Researcher: The target is a DUF2442 domain-containing protein from Gammaproteobacteria incertae sedis: MKLQSFQNTGFRFSLLFADGKNIMTDLQPLIGAHISEEDLASVRIDPDWGCLEFRDGAVDIEPATLYRYAANHRANHYDSQAA

The starting nanobody, numbered sequentially along its chain, is: QVQLVESGGGSVQAGGSLRLSCAASGNTLSIYNMGWFRQAPGKEREGVAALRTGSGRTYYADSVKGRFTVSLDNAKNTVYLQMNSLKPEDTALYYCAASENDGVFDWEDEDDWDYWGQGTQVTVSA

Predicted structure:
């Protein structure tokens, strides 16, 4: 399941997958050991593989792994500070 | 569990080419990444090139981009490193590595790799 688009505030992401699902999740537990908040400025989707990548492609997440993580770690809107 | 067998190292003059091979055996269905590191005398081991076995996505160190090509024969569970336009600075012990990490992958981080070969020497003379 490829990632189609995303929006983020820091480590909190809204992810739109190719199946039409939009999932909100906190990626810090998944990527925080590899990625600083500054590294998030370069976050992008690789157009060929549909993976979410950071640090100019040195760190990435397979789309299927991202989908499974997001589905199991949905961020509730109650965790947001009126963002 | 997984054994990695390297071949193809040797000596070559600058500007030459070598092709390294690394065959994986054992429980290879759990291998999601394969790649190459190298260590020159007196230096820390560094990532050279890698790929994801599923998607085929490749990664390269800046110092080898355009000269080295990593590729995979999935049927043989064998990763290759084609090294062209070799320089004396490429002289190192080259290690094959494999990873069971199907999630977030930092290809340059040695701790993300689970299995290592014995290393094969590449020597490039001026």
């Amino acid at each position: 399941m490829k990632l189609q688009s995303f929006q983020n505030t820091g480590f909190r992401f809204s992810l739109l997958f190719a199946d039409g699902k939009n999932i909100m999740t906190d990626l810090q537990p998944l990527i925080g050991a590899h990625i600083s908040e500054e590294d998030l400025a370069s976050v992008r989707i690789d157009p060929d593989w549909g993976c979410l990548e950071f640090r100019d492609g040195a760190v990435d997440i397979e789309p299927a792994t991202l989908y499974r993580y997001a589905a199991n770690h949905r961020a509730n809107h109650y965790d947001s500070q009126a963002a | 569990q997984v054994q990695l067998v390297e071949s193809g190292g040797g000596s070559v003059q600058a500007g030459g080419s070598l092709r390294l091979s690394c065959a994986a055996s054992g429980n290879t269905l759990s291998i999601y990444n394969m790649g190459w590191f190298r260590q020159a005398p007196g230096k820390e081991r560094e990532g050279v090139a890698a790929l994801r076995t599923g998607s085929g996505r490749t990664y390269y160190a800046d110092s080898v981009k355009g000269r080295f090509t990593v590729s995979l024969d999935n049927a043989k569970n064998t990763v290759y490193l084609q090294m062209n336009s070799l320089k004396p600075e490429d002289t190192a012990l080259y290690y094959c590595a494999a990873s069971e990490n199907d999630g977030v992958f930092d290809w340059e981080d040695e701790d993300d790799w689970d299995y290592w070969g014995q290393g094969t020497q590449v020597t490039v003379s001026a």

Modeller: Every structure and binding outcome here comes from computation rather than experiment.

Researcher: How does the binder mutation D106S affect the bound state?

Modeller: Its predicted stability is about the same, so D106 stays. This CDR3 aspartate forms a salt bridge with target R55 and rests against V59, while serine only grazes H34, A58 and V59. That bridge seems dispensable.

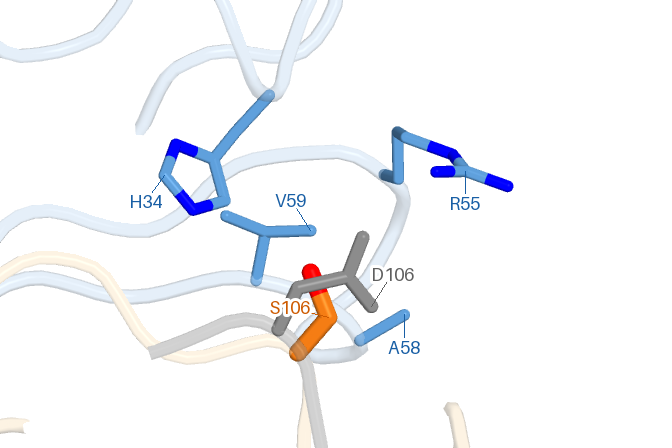
D106S near target H34, R55, A58 and V59, with the old side chain gray, the new one orange and target residues blue. Dashes in these pictures mark polar contacts in a single prediction; the description keeps to bonds found in a majority of the models.

Researcher: Would Y59N with F105K be preferred over the best design so far?

Modeller: No, neither design is predicted to bind better, and the pair is set aside. In CDR2, asparagine trades tyrosine's contacts with target D60 for a hydrogen bond to the target's G57 backbone. In CDR3, lysine keeps phenylalanine's backbone hydrogen bond to D60, which needs no particular side chain.

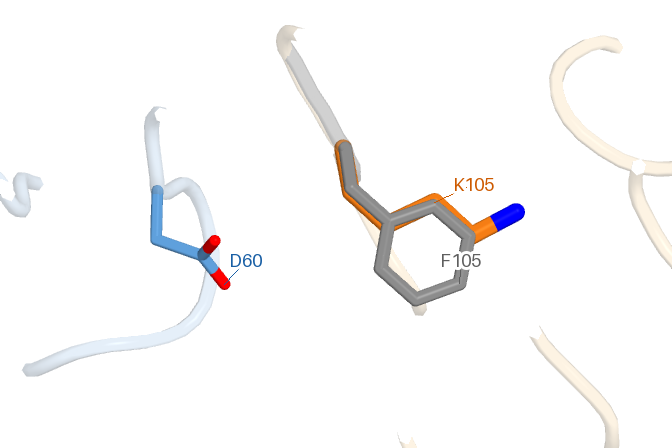
F105K beside target D60.

Researcher: Does Y59S undermine what the design does well?

Modeller: No, it keeps pace in the predictions, though it isn't adopted. Serine gives up the hydrogen bond and packing with target D60 and just brushes G57, suggesting the tyrosine contributes little.

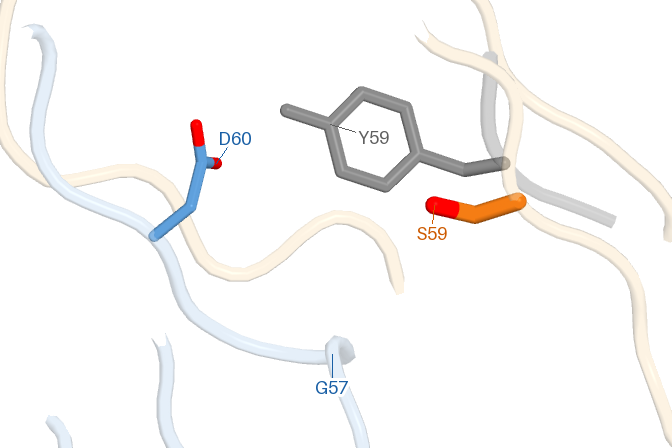
Y59S with target G57 and D60.

Researcher: Is R57E a stronger or weaker candidate?

Modeller: Much weaker, by prediction, so it is rejected. The CDR2 arginine lies against target W49 and C51 and forms salt bridges with E53 and D60. Glutamate would probably repel those acids, although the variant can't be placed reliably.

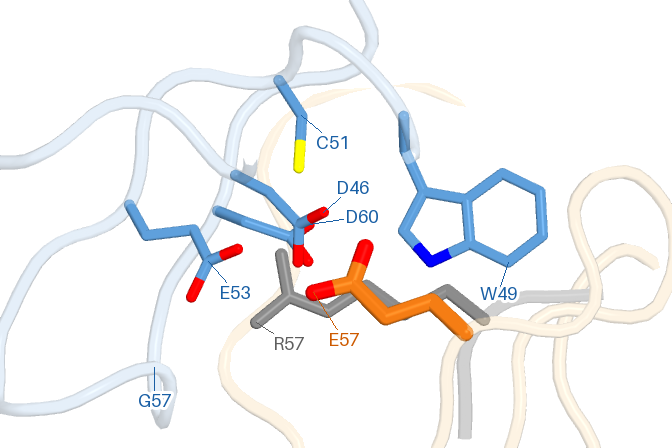
R57E among target D46, W49, C51, E53 and D60.

Researcher: What do R52S and D106R together do to the bound state?

Modeller: They are predicted to destabilise it greatly, and both are dropped. Binder R52 pairs with target D60 and E62 and hydrogen bonds to the D60 backbone. Serine lacks its charge and reach, while arginine at 106 could repel target R55. Either might be responsible, and no dependable structure emerges.

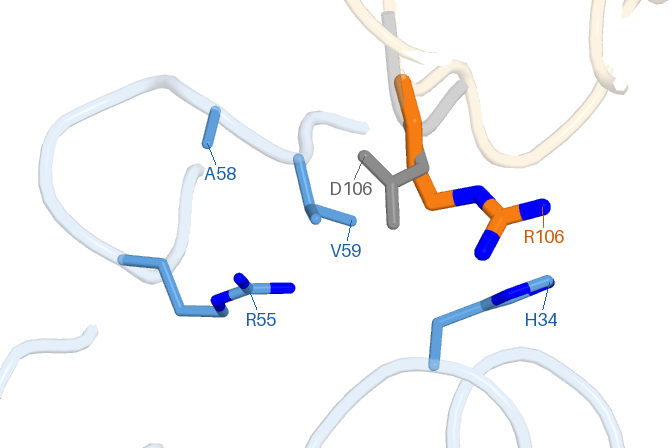
D106R near target H34, R55, A58 and V59.

Researcher: Would T58G plus E108R be preferred?

Modeller: No, the starting design is expected to bind better and remains. Binder T58 hardly meets target W49, but E108 has a salt bridge with target R55. Reversing that charge may hurt, as may glycine's flexibility, but the binding geometry is uncertain.

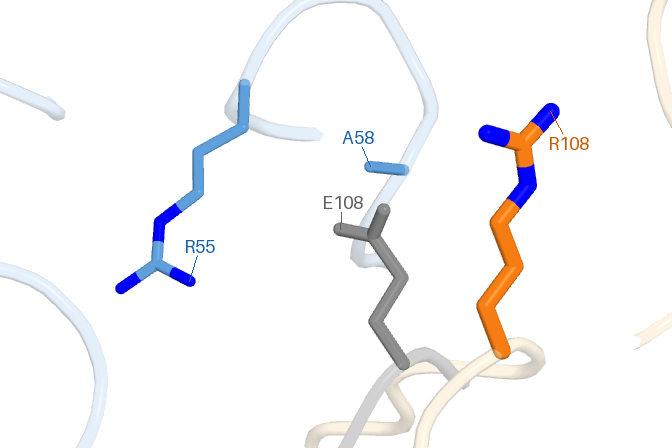
E108R near target R55 and A58.

Researcher: Does S55R undermine the interface?

Modeller: No, it brings a large predicted gain and becomes the best design so far. The CDR2 serine scarcely reaches target W49 and E62. Arginine lies against W49, hydrogen bonds to its backbone and forms a salt bridge with E62. Its long, positive side chain seems well suited to an aromatic ring beside an acid.

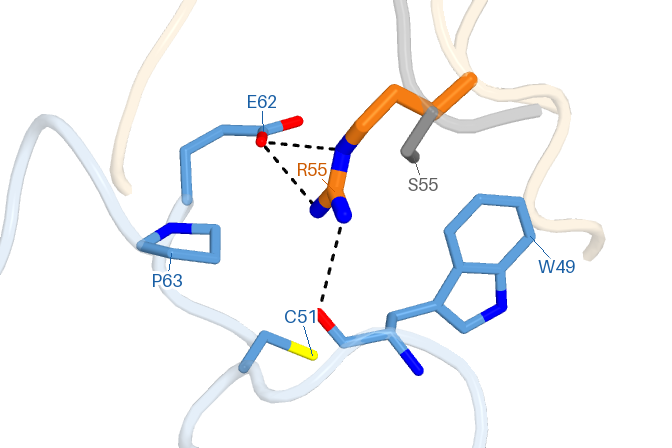
S55R with target W49, C51, E62 and P63.

Researcher: Do G56D and D106M make a stronger or weaker candidate?

Modeller: A far weaker one in the predictions, so neither is kept. Binder G56 sits at the edge of target W49, where aspartate might strain the loop or repel nearby acids. Methionine cannot keep D106's salt bridge to target R55. Without a trustworthy structure, the cause stays open.

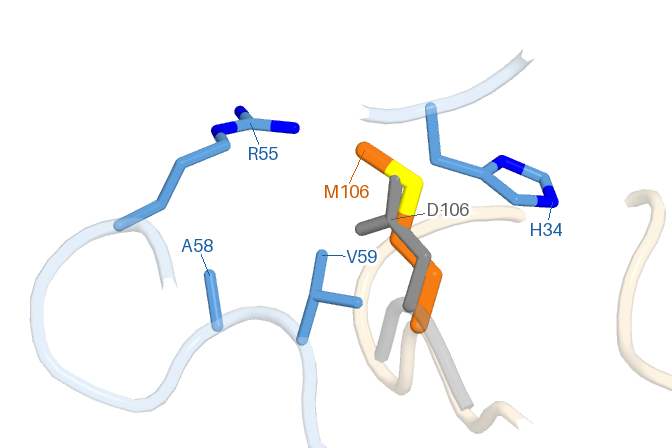
D106M near target H34, R55, A58 and V59.

Researcher: How do W107G and E108R affect the bound state?

Modeller: The modelled complex is strongly destabilised, and they are discarded. Glycine keeps the backbone bond to target A58 but loses tryptophan's packing there, and R108 puts like charge beside target R55. Binder D112 gains a hydrogen bond to target H34, but binder R55 loses its bond to W49, and binder Y59 leaves D60. The two mutations' effects can't be separated.

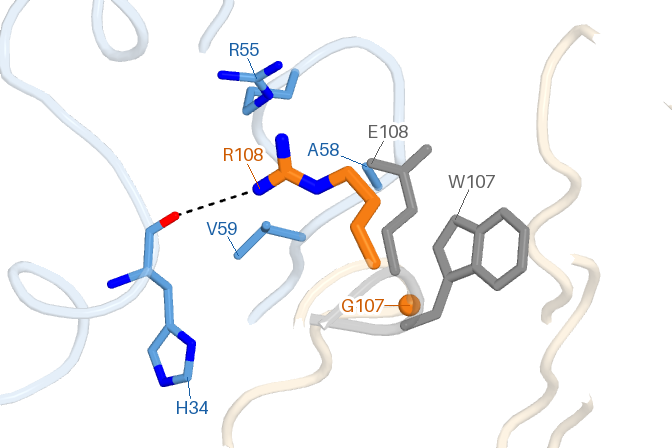
W107G and E108R with target H34, R55, A58 and V59.

Researcher: Would G54E with R55S be preferred?

Modeller: No, the best design so far is predicted to bind far better and stands. Binder position 54 makes no steady contact either way. Serine hydrogen bonds to target E62 but gives up the salt bridge and W49 contacts, and binder E108 loses its bridge to target R55. Undoing S55R plausibly explains much of this.

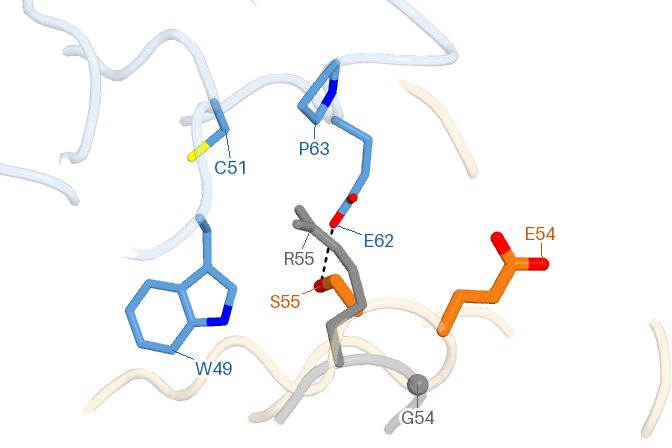
G54E and R55S with target W49, C51, E62 and P63.

Researcher: Does R55V undermine the design?

Modeller: Yes, predicted binding falls, so the binder's arginine stays. Valine still touches target W49, but without the backbone hydrogen bond or the E62 salt bridge. Hydrophobic contact alone appears insufficient.

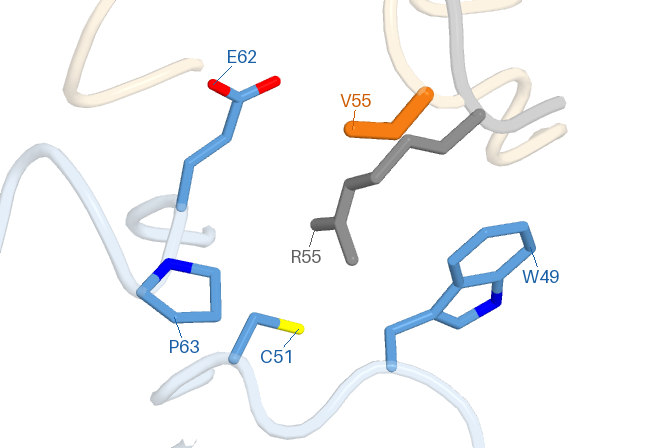
R55V with target W49, C51, E62 and P63.

Researcher: Is G54R with D106S stronger or weaker?

Modeller: Stronger, the predictions suggest, and both are carried forward. Binder R54 has no steady contact, while S106 exchanges the target R55 bridge and V59 packing for a hydrogen bond to H34. Binder R57 shifts its packing from target D60 to D46, and binder E108 loses its salt bridge. Extra positive charge may suit this acidic surface, but D106S alone was neutral in the starting design, and this step isolates neither mutation.

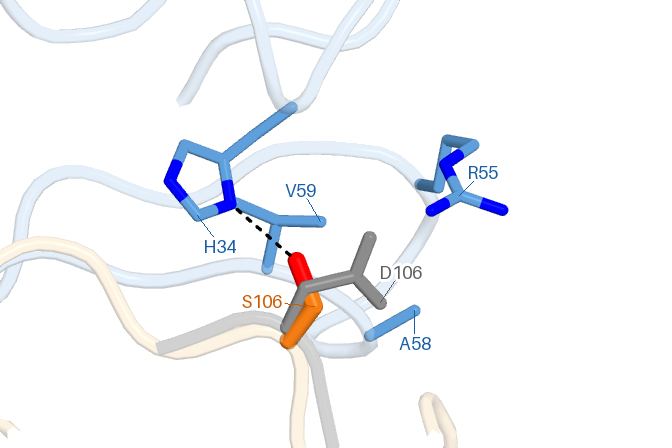
D106S near target H34, R55, A58 and V59.

Researcher: What does F105L do to the bound state?

Modeller: It is predicted to stabilise it, giving a new best design so far. Leucine retains the backbone bond to target D60, and binder G103 gains one to E62. Perhaps the smaller side chain lets CDR3 settle along the target's backbone.

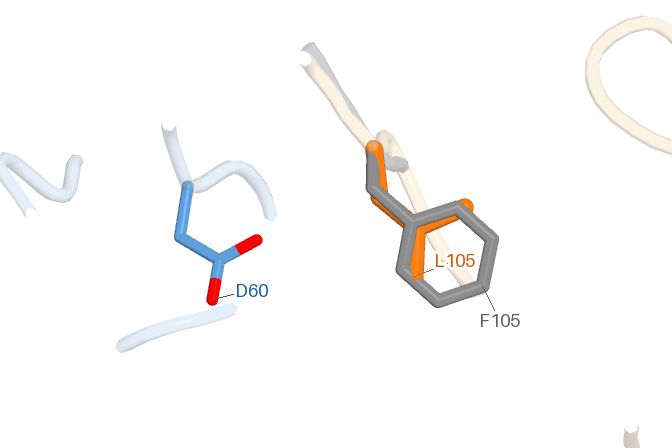
F105L beside target D60.

Researcher: Would D111G be preferred?

Modeller: No, the two look equivalent in the predictions, and D111 remains. Neither side chain choice gives this CDR3 position a steady contact with the target.

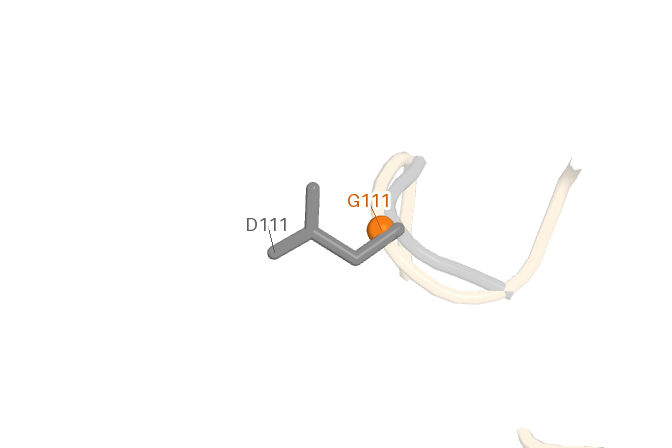
D111G, with no target residue close enough to be drawn.

Researcher: Do D102N and G103R undermine the interface?

Modeller: Yes, severely in the model, so both are rejected. Asparagine keeps the backbone hydrogen bond with target T65 but loses aspartate's salt bridge to R68. R103 preserves the E62 backbone bond and adds contact with T65. Binder R55 gains a bridge to D60 but loses its W49 hydrogen bond, and binder R57 no longer rests on D46. Lost charge pairing or added bulk could be the cause.

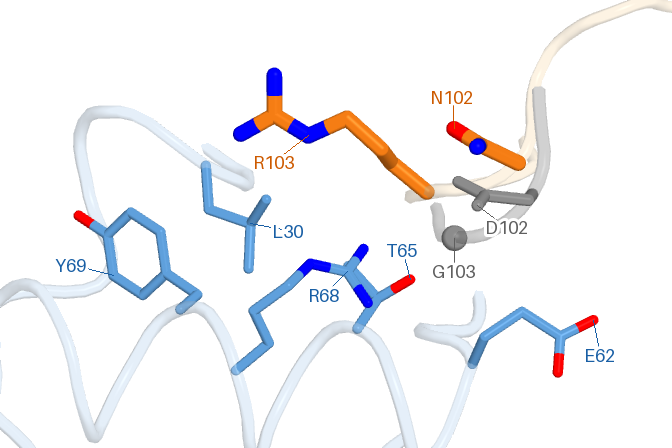
D102N and G103R with target E62, T65 and R68.

Researcher: Are R55K and R57V together stronger or weaker?

Modeller: Far weaker, as computed, and neither is adopted. Both still touch target W49, but position 55 loses its hydrogen bond, P63 contact and E62 salt bridge, and position 57 loses bridges to D46, E53 and D60. Binder R52 also moves from E62 towards W49. Lysine is never tried alone, so its share is unclear.

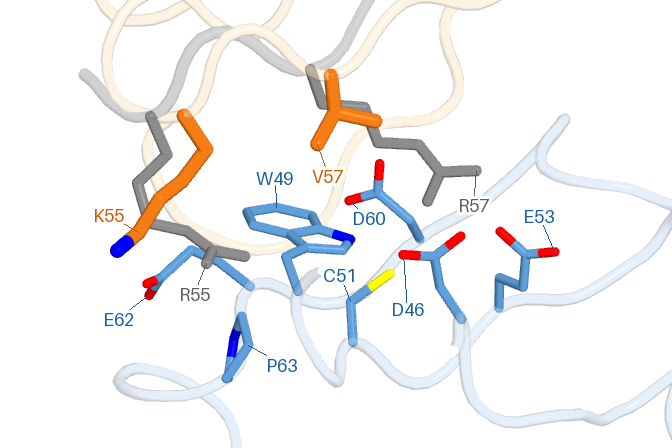
R55K and R57V with target D46, W49, E53, D60 and E62.

Researcher: How does R57M affect the bound state?

Modeller: It causes a large predicted destabilisation, so R57 stays. Methionine sits against target W49 and C51 but cannot pair with D46, E53 or D60. Taken with the glutamate and valine variants, this suggests the site needs positive charge.

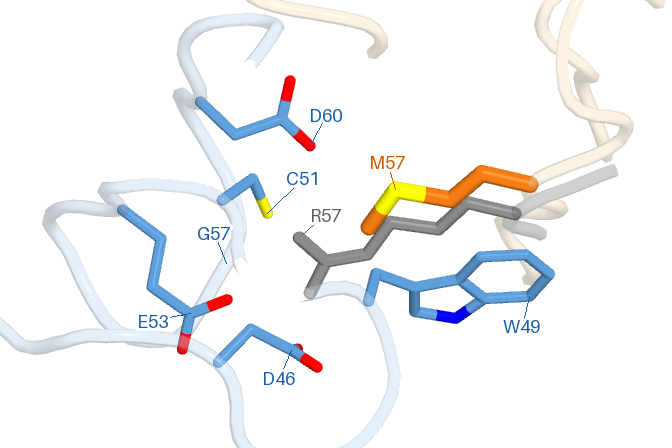
R57M among target D46, W49, C51, E53 and D60.

Researcher: Which design comes out best overall?

Modeller: The one carrying G54R, S55R, D106S and F105L, predicted to bind far better than the start, with a confidently modelled interface: QVQLVESGGGSVQAGGSLRLSCAASGNTLSIYNMGWFRQAPGKEREGVAALRTRRGRTYYADSVKGRFTVSLDNAKNTVYLQMNSLKPEDTALYYCAASENDGVLSWEDEDDWDYWGQGTQVTVSA

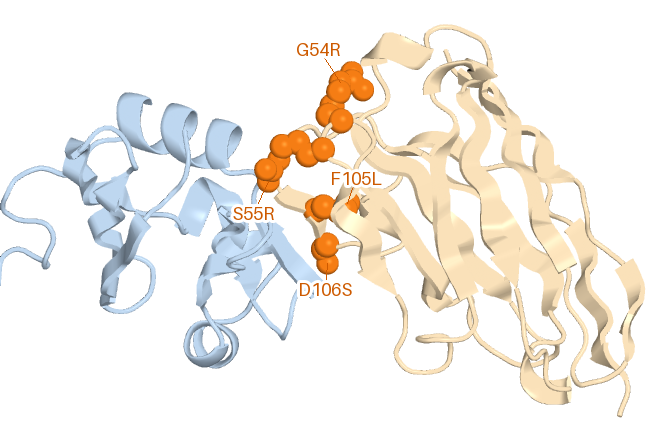
The final complex, with the target pale blue, the binder pale orange and side chains that differ from the start as orange spheres.

Researcher: What does this target want from a binder?

Modeller: The predictions favor CDR2 arginines facing the acids around target W49. Binder R55 engages W49 and E62, and binder R57 pairs with D46, E53 and D60. R52 bridges D60 and E62, though it is never changed alone.

In CDR3, they favor backbone hydrogen bonds from binder G103, L105 and W107 to target E62, D60 and A58, with leucine preferred to phenylalanine at 105. Binder D102 supplies an acid for target R68, and V104, never varied, a hydrophobic side chain for L30, H34 and I61. Binder positions 59 and 111 appear tolerant, and serine suffices at 106.

They disfavor small or hydrophobic replacements at binder 55, and acidic or hydrophobic ones at 57. Positive charge also needs the right location: every variant with arginine at binder 103, 106 or 108, near the target's own arginines, fares worse in the predictions, although each carries a second mutation.